# Fitting an antibody to the surface of an HMA domain

How does a protein cover a greasy patch that has charges right beside it? Nonpolar side chains gain from being buried, while charged groups pay to give up their water unless they find a partner. Our site on an HMA domain-containing protein poses both problems at once, with proline, isoleucine and phenylalanine lying close to lysines, arginines and a glutamate. The binder is an antibody Fv. Every structure and outcome we discuss is computed, so treat each as a plausible prediction that no measurement has checked.

Here is the target: MSELTLKLDALTCPSCFIKIEKAVRKQKGVQGVEVRFNAGKVKIEFLPETVQAEALSQVVEHLGYQVLDKQIRKLGDA

And here is the starting Fv: VH: QVQLQESGPGLVKPSQTLSLTCSFSGFSDPDSPYLAGWIRQPSGKGLEWLAYIFSKGETVYNPSLKSRLTISKDTSKNQVSLKITSVTAADTAVYFCARIDADDNEYWGQGTLVTVSS VL: DIQMTQSTSSLSASVGDRVTITCRASQRINNFLAWYQQKPGKAVKLLIYYASNLQSGVPSRFSGSGSGTDYTLTISSLQQEDFATYFCQQYYDANPTFGQGTKLEIK

Structure prediction before any mutation:
């Protein structure tokens, strides 16, 4: 399992984050979504054999929100 | 249907703590993300947001009031609450709760009047 | 704080009139602007978000326009139920702020 952290544009409003959470959560292979509004980030736990990090980032961009940075880390055996 | 209902004390004495509760009903998906928060309106004045909370628990406060505010939620009771410490006459207002869902729907309660008076 | 100014506190109009209500922000807010309707004893209702997007269930006689610092709400043909107070709100930053409101009264 891996974690994708997306840094969003500072222009991303509070209600925009809840729309992003819902859309990302619908994607197959997504195990969890955590909005960190005060940090301007969305953290996504996903199964890399099921969905690619770039595809998850593109879900956010297709909603009309700008992704400024992406960081991927491999989680342990969890 | 979706409803929000504010509950508050009506009258509070200066220096006391004001406690407000917002009860949600009629929502069909308990796991759907939302924002909920509190807005107030002093008599003859505009609206002032106070605090909001994300369904996952992250809180945001109006910075001019932050030291006096605490927002919390009780998911099992479908409630969001606000406390305001050390109230003065300036805290006399109608208090509204509001909730925003992920589908651009926004719901407001009808408001509850709180008067701060000796 | 981003200050929101509604320069008109009250406005008189008749049913059928075209009405415009203005709102000015103290800095650019990139269309993160909402319009609300408030009637006594009723829940506040969102009309317009993102400066020009009509909220679901809001009649098409309501429209929003503007950009930068200057925004307008337009009611193209005023109905009896439209007599209310109207507020703008910016949500550009984490500290949303409202205009003081414009009360629309029957002439």
């Amino acid at each position: 399992m891996s974690e994708l952290t997306l840094k969003l544009d500072a222009l991303t409003c509070p209600s925009c984050f809840i729309k992003i959470e819902k859309a990302v959560r619908k994607q197959k292979g997504v195990q969890g979504v955590e909005v960190r509004f005060n940090a301007g980030k969305v953290k996504i736990e996903f199964l890399p054999e099921t969905v690619q990090a770039e595809a998850l980032s593109q879900v956010v961009e297709h909603l009309g929100y700008q992704v400024l940075d992406k960081q991927i880390r491999k989680l342990g055996d969890a | 249907q979706v409803q929000l209902q504010e509950s508050g004390p009506g009258l509070v004495k200066p220096s006391q703590t004001l406690s407000l509760t917002c009860s949600f009903s009629g929502f069909s998906d308990p796991d759907s993300p939302y924002l909920a928060g509190w807005i107030r309106q002093p008599s003859g004045k505009g609206l002032e947001w106070l605090a909001y909370i994300f369904s996952k628990g992250e809180t945001v406060y109006n910075p001019s009031l932050k030291s006096r505010l605490t927002i919390s939620k009780d998911t099992s009771k479908n409630q969001v609450s606000l406390k305001i410490t050390s109230v003065t006459a300036a805290d006399t207002a109608v208090y509204f709760c509001a909730r925003i869902d992920a589908d651009d729907n926004e719901y407001w309660g009808q408001g509850t009047l709180v008067t701060v008076s000796s | 704080d981003i200050q929101m100014t509604q320069s008109t506190s009250s406005l008189s109009a008749s049913v059928g009139d075209r009405v415009t209500i203005t709102c000015r922000a103290s800095q650019r807010i990139n269309n993160f602007l909402a319009w609300y309707q408030q009637k006594p004893g009723k829940a506040v209702k969102l009309l317009i978000y993102y400066a020009s997007n009509l909220q679901s269930g809001v009649p098409s006689r309501f429209s929003g326009s503007g950009s930068g610092t200057d925004y307008t709400l337009t009611i193209s043909s005023l109905q009896q139920e439209d007599f209310a107070t109207y507020f703008c709100q910016q949500y550009y930053d984490a500290n949303p702020t409202f205009g003081q409101g414009t009360k629309l009264e029957i002439k």

Binder residues carry HC or LC for the heavy or light chain, and numbering runs sequentially along each chain, without an antibody numbering scheme. We compare each mutant with the parent, meaning the best design up to that point.

## The heavy-chain loops and the target helix

We begin in CDR-H1 with HC P33Q, which computes as strongly negative for binding against the parent. The proline rests against I18, E21 and K22 on the target helix. With glutamine, the model cannot place the binder reliably, so we have no new contacts to read. Proline offers a compact nonpolar ring and restrains its own backbone, and a flexible, polar side chain plausibly gives up both advantages.

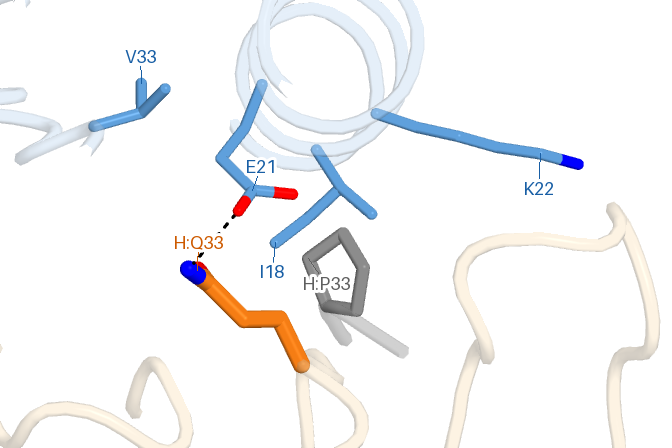
HC P33Q near target I18, E21 and K22, with the old side chain in gray, the new one in orange and target residues in blue. Only one of the repeated predictions is pictured each time, with dashes for its possible hydrogen bonds; the text goes by what most predictions agree on, which may be fewer bonds.

When HC L35N is applied, binding should weaken sharply. This CDR-H1 leucine lies against target P14, and the asparagine mutant has no dependable bound structure. The side chains are similar in size, which suggests a problem of polarity: an amide gets little back for shedding water against a proline ring.

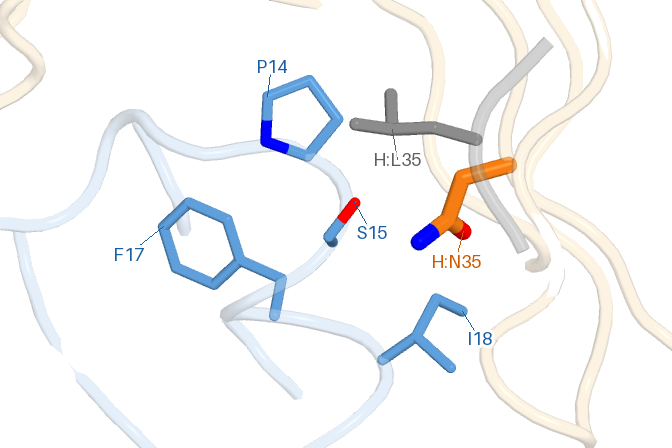
HC L35N beside target P14, S15, F17 and I18.

Swap in HC A102Y, in CDR-H3, and we end up with a weaker predicted binder. The alanine sits against target K22. The mutant's placement is uncertain, so we can only suspect that a large ring fits poorly where a methyl group meets the helix.

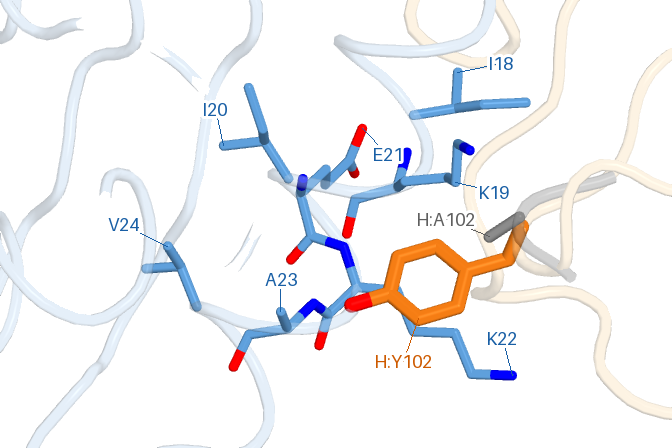
HC A102Y laid onto the parent's pose, near target I18, K19, E21 and K22.

After HC F54Y, in CDR-H2, the predicted affinity is lower. Phenylalanine nestles among target P14, I18, V35 and F37. Tyrosine loses P14 but hydrogen-bonds to target E21. Elsewhere, HC K56 gains a salt bridge to that glutamate, and LC A94 loses touch with target F37. Notice that new polar bonds need not improve a design. Here they apparently fail to repay the disturbed nonpolar packing.

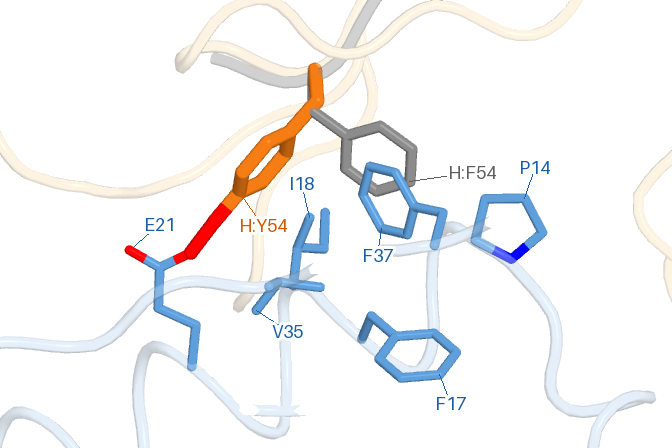
HC F54Y among target P14, I18, E21, V35 and F37.

Now look at HC T59Q/A102F, where the prediction is reduced binding. HC position 59, in CDR-H2, keeps its backbone hydrogen bond to target N38. The phenylalanine extends alanine's contact with target K22 to E21 and R25, and the interface rearranges. HC D104 replaces HC D103 as the salt-bridge partner of target K22, HC D31 loses its backbone hydrogen bond to target R25, and the light chain picks up target C16 and Y65. Bulk at HC 102 is a reasonable suspect, given the tyrosine mutant, but this pair does not isolate it.

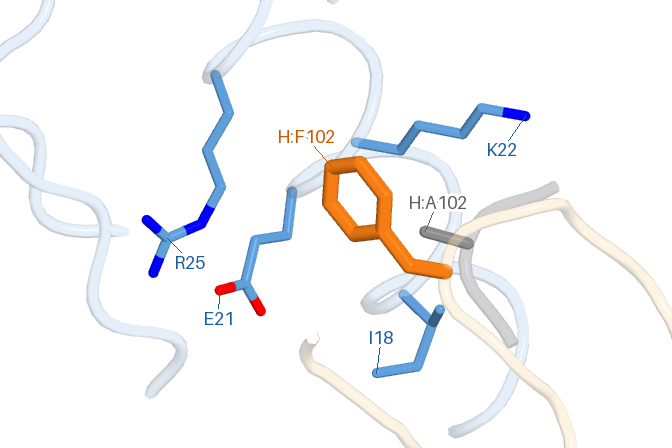
HC A102F near target I18, E21, K22 and R25, with the parent laid onto the mutant's pose.

Computed against the parent, HC P33N is negative for binding. The penalty is smaller than with glutamine, but again no trustworthy structure shows what replaces proline's contacts with the helix. Both amides fall short, consistent with a preference for the rigid, nonpolar ring.

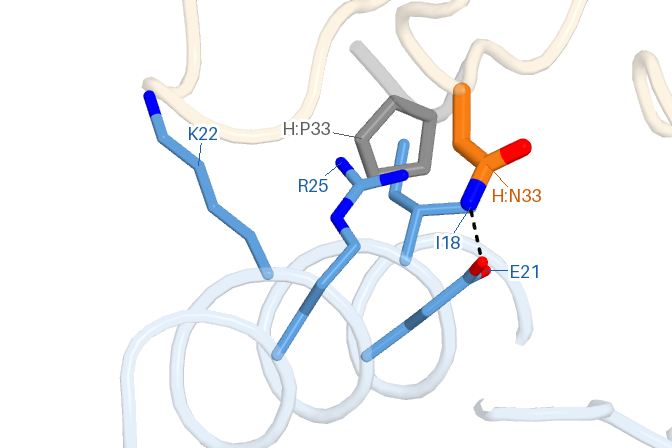
HC P33N facing target I18, E21, K22 and R25.

## The light-chain edge and CDR-H2

With LC N30V applied, binding should persist about unchanged. Neither asparagine nor valine makes lasting contact with the target from this CDR-L1 position, which probably explains why the change in polarity matters so little. Our parent is still the starting design.

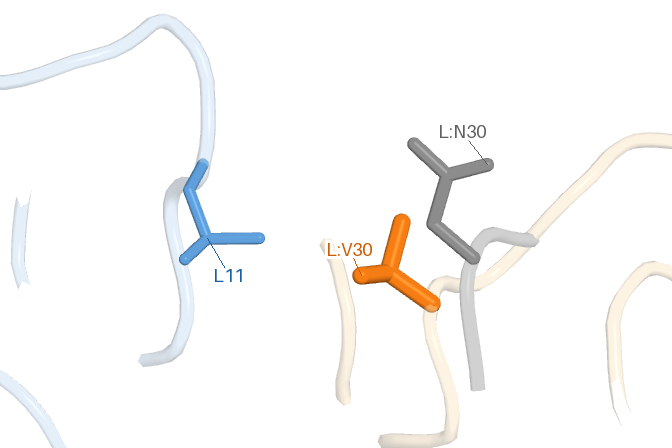
LC N30V, shown with target L11.

Put LC Y92L into CDR-L3 and the Fv ends up a stronger predicted binder. Both side chains lie against L11 in a target loop, and leucine may simply fit that aliphatic neighbor better. A salt bridge also appears between HC K56 and target E21, although the contacts do not explain how a light-chain substitution brings that about. This mutant becomes the parent.

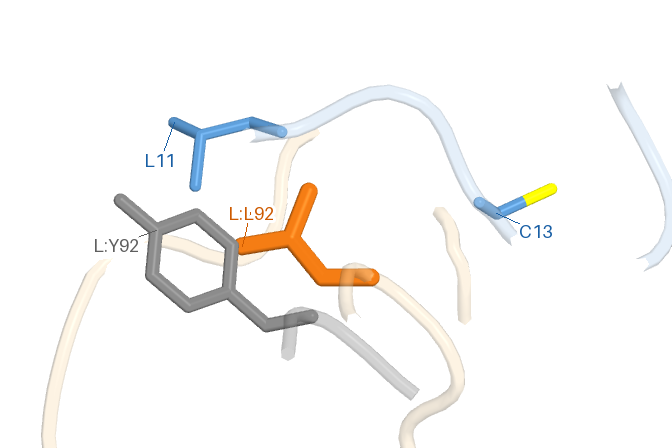
LC Y92L beside target L11 and C13.

After HC F54L/LC L92Y, the computed affinity is far lower. In this parent HC F54 touches target P14, I18 and F37, whereas leucine reaches only I18. The restored LC tyrosine still meets target L11, but it undoes the substitution we just accepted. That reversal probably accounts for some of the drop, and thinner coverage of the nonpolar patch may add to it.

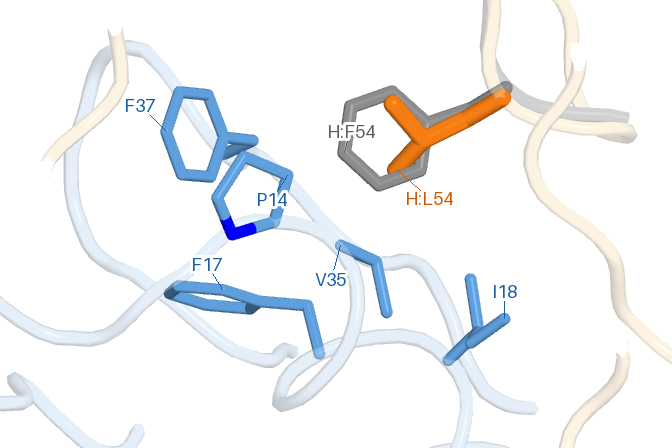
HC F54L among target P14, F17, I18, V35 and F37.

Consider HC E58D, in CDR-H2. The predicted call is reduced binding. Glutamate lies along target R36, F37 and N38, hydrogen-bonding to the backbone of F37 and N38 and to the N38 side chain. Aspartate keeps those bonds but loses the packing against N38. Meanwhile HC D104 loses its packing against target K19, and HC F54 gains target F17. Since the charge is unchanged, the likely issue is reach: glutamate's extra methylene may let the same bonds form with a better overall fit.

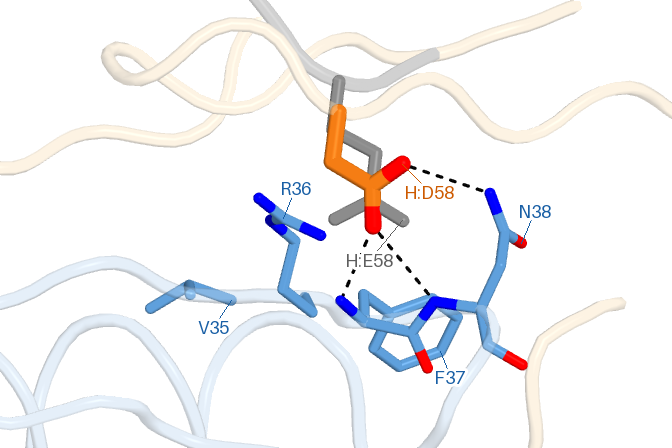
HC E58D alongside target V35, R36, F37 and N38.

## CDR-H1 along the helix

Against the parent, HC S32E computes as positive for binding. The serine has no persistent partner on the target, while glutamate lies against target K22 and forms a salt bridge with it. An acid suits this basic stretch of helix, and the new pairing is the likely source of the gain. We carry HC S32E forward along with LC Y92L.

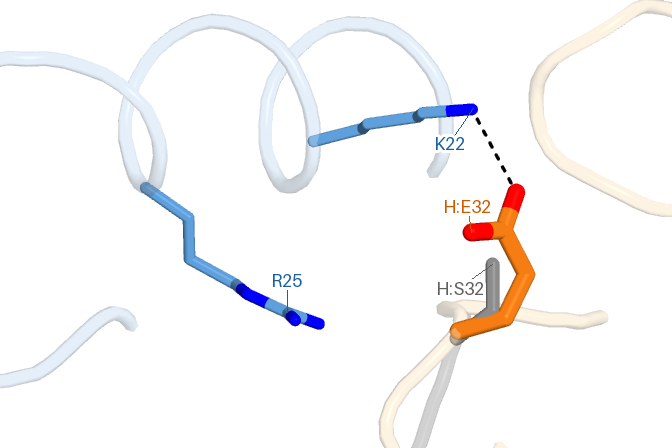
HC S32E near target K22 and R25.

When HC E32D/LC Y91H is applied, binding should stay much the same. Aspartate retains the salt bridge to target K22 without glutamate's packing. In CDR-L3, tyrosine's contact with target C13 gives way to a histidine that only grazes C13, P14 and S15. Keeping the charge may be enough at HC 32, though opposing effects could be hidden in the pair. The parent stays.

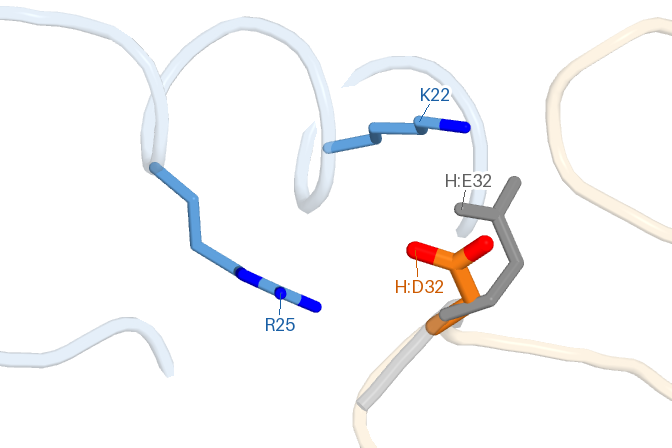
HC E32D, shown with target K22 and R25.

Swap in HC Y34L/L35S and we are left with a much weaker binder, as modelled. In the parent, HC Y34 just brushes target I18 and HC L35 rests on target P14. The mutant yields no reliable complex. We cannot divide the blame, but a small polar residue replacing HC L35 echoes the asparagine result.

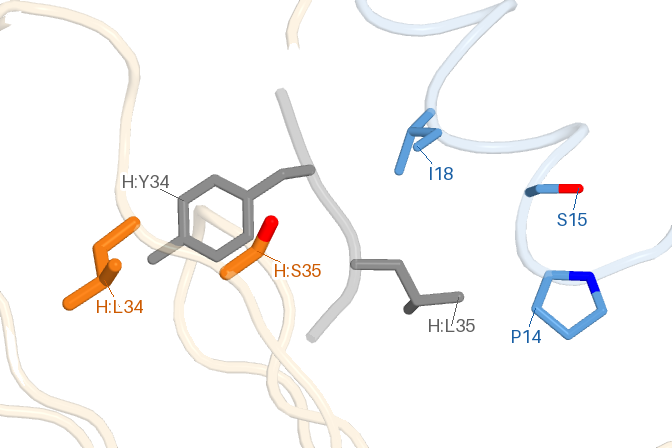
HC Y34L/L35S laid onto the parent's pose, near target P14, S15 and I18.

After HC L35Q alone, the expected affinity is also far lower. This time we have a structure to read: glutamine only skims target P14, S15 and I18, where leucine sits firmly against P14. HC K56 also trades its salt bridge with target E21 for simple contact and loses a hydrogen bond to the backbone of target V33. Every polar replacement at HC 35 points the same way, toward a need for nonpolar packing.

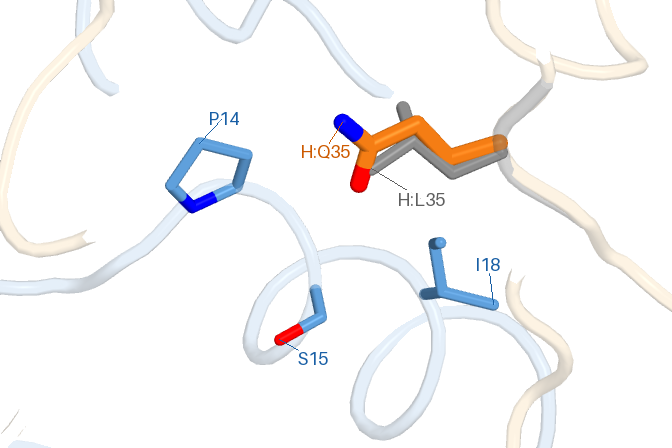
HC L35Q facing target P14, S15 and I18.

## Both chains around target P14 and its helix

Turn to HC Y52F/LC D93T, where the prediction is enhanced binding. The CDR-H2 ring touches target P14 with or without its hydroxyl, and LC position 93, in CDR-L3, stays at the fringe of that same proline. HC L35 gains contact with target S15. Removing a hydroxyl and a charge may make the proline's surroundings easier to bury, but neither substitution is tested alone. Both enter the parent.

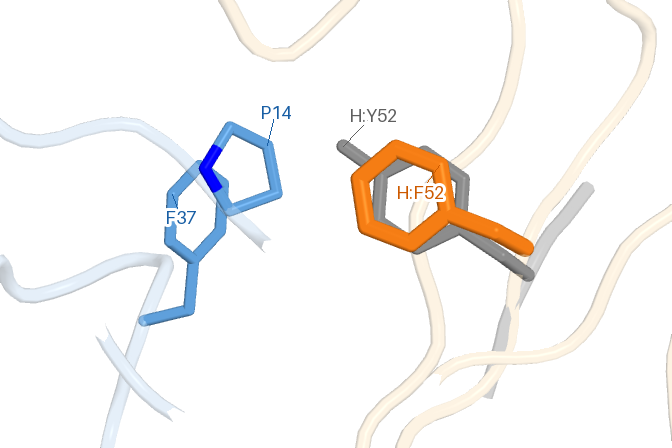
HC Y52F beside target P14 and F37.

Computed against this new parent, HC E32D/V60L is essentially flat for binding. Aspartate gives up packing against target K22 but forms salt bridges with both K22 and R25. In CDR-H2, leucine keeps valine's contact with target F37 and adds P14. However, HC F52 loses target P14 and HC P33 loses target R25. The gains and losses may cancel, and we keep the parent.

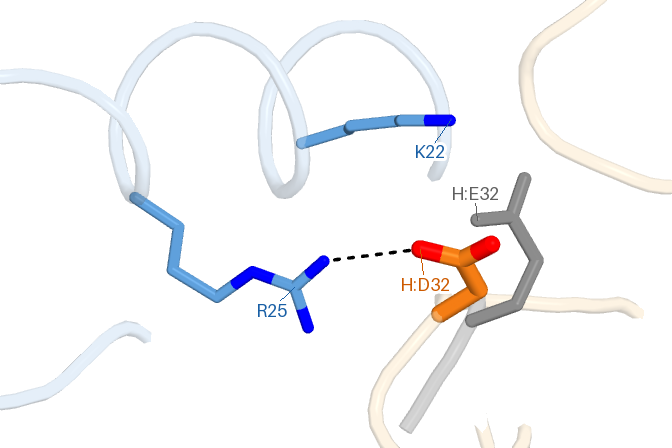
HC E32D facing target K22 and R25.

With LC Y91L applied, binding should hold roughly steady. Tyrosine rests against target C13, whereas leucine makes only glancing contact with C13 and P14, and HC A102 picks up target K19. Together with the histidine mutant, this suggests some latitude at LC 91. The parent keeps its tyrosine.

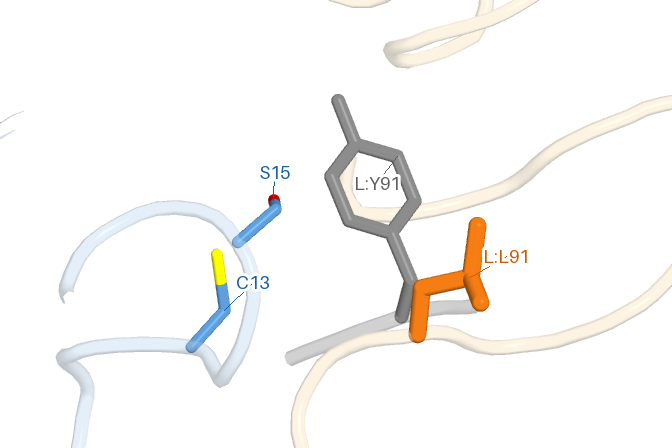
LC Y91L near target C13 and S15.

Bring in HC P33W/LC N30Y and the Fv ends up a far weaker predicted binder. The parent's proline spans target I18, E21, K22 and R25, while LC N30 scarcely reaches target L11. The mutant has no convincing bound arrangement. The earlier single substitutions make loss of the proline the likelier cause, though a tyrosine at LC 30 could contribute.

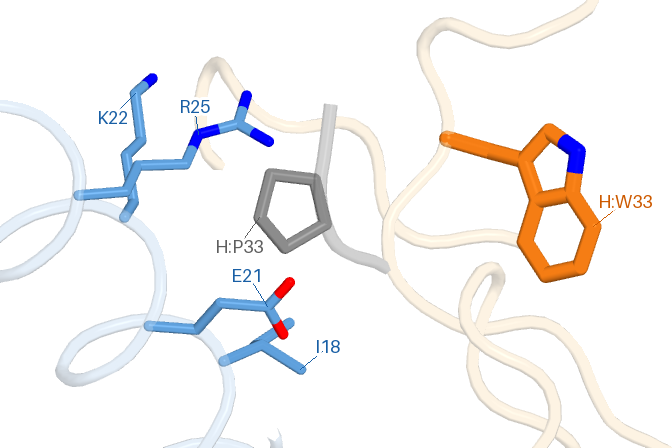
HC P33W laid onto the parent's pose, near target I18, E21, K22 and R25.

## The interface as a whole

The best design of the series carries HC S32E/Y52F and LC Y92L/D93T. It is predicted to bind far better than the starting Fv, and its interface is modelled with confidence.

Here is its sequence: VH: QVQLQESGPGLVKPSQTLSLTCSFSGFSDPDEPYLAGWIRQPSGKGLEWLAFIFSKGETVYNPSLKSRLTISKDTSKNQVSLKITSVTAADTAVYFCARIDADDNEYWGQGTLVTVSS VL: DIQMTQSTSSLSASVGDRVTITCRASQRINNFLAWYQQKPGKAVKLLIYYASNLQSGVPSRFSGSGSGTDYTLTISSLQQEDFATYFCQQYLTANPTFGQGTKLEIK

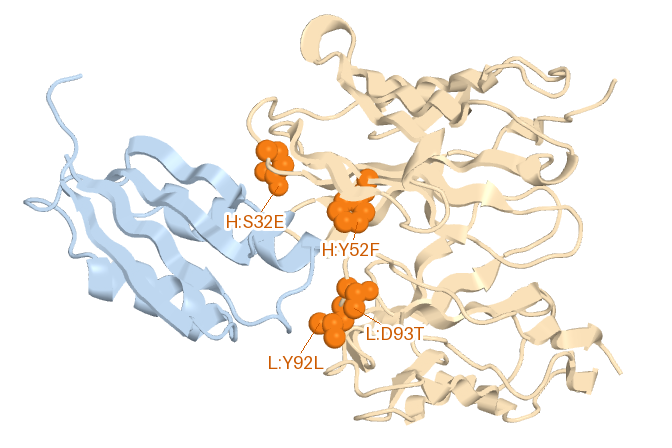
The whole final complex, with the target in pale blue, the binder in pale orange and side chains that differ from the start as orange spheres.

So what does this target want? At the center, the predictions favor well-fitted nonpolar side chains: proline at HC 33 against the helix, leucine at HC 35 on target P14, and phenylalanine at HC 54 across target P14, I18, V35 and F37. Beside them, they favor a small residue at HC 102, leucine at LC 92 against target L11, and HC F52 with LC T93, supported only as a pair.

Around that center, they favor complementary charges and sufficient reach. An acid at HC 32 joins HC D103 at target K22, and glutamate is preferred to aspartate at HC 58, along target R36 to N38. The model also pairs HC D104 with target K19 and HC K56 with target E21, although HC 56, 103 and 104 are never varied. LC 30 and LC 91 appear more forgiving.

The predictions argue against replacing HC P33, making HC 35 polar, adding a hydroxyl to HC F54, shortening HC E58 or putting an aromatic ring at HC 102, and probably against shrinking HC F54 too. Overall, they favor a binder that keeps the greasy patch snugly covered and meets the charges at its rim.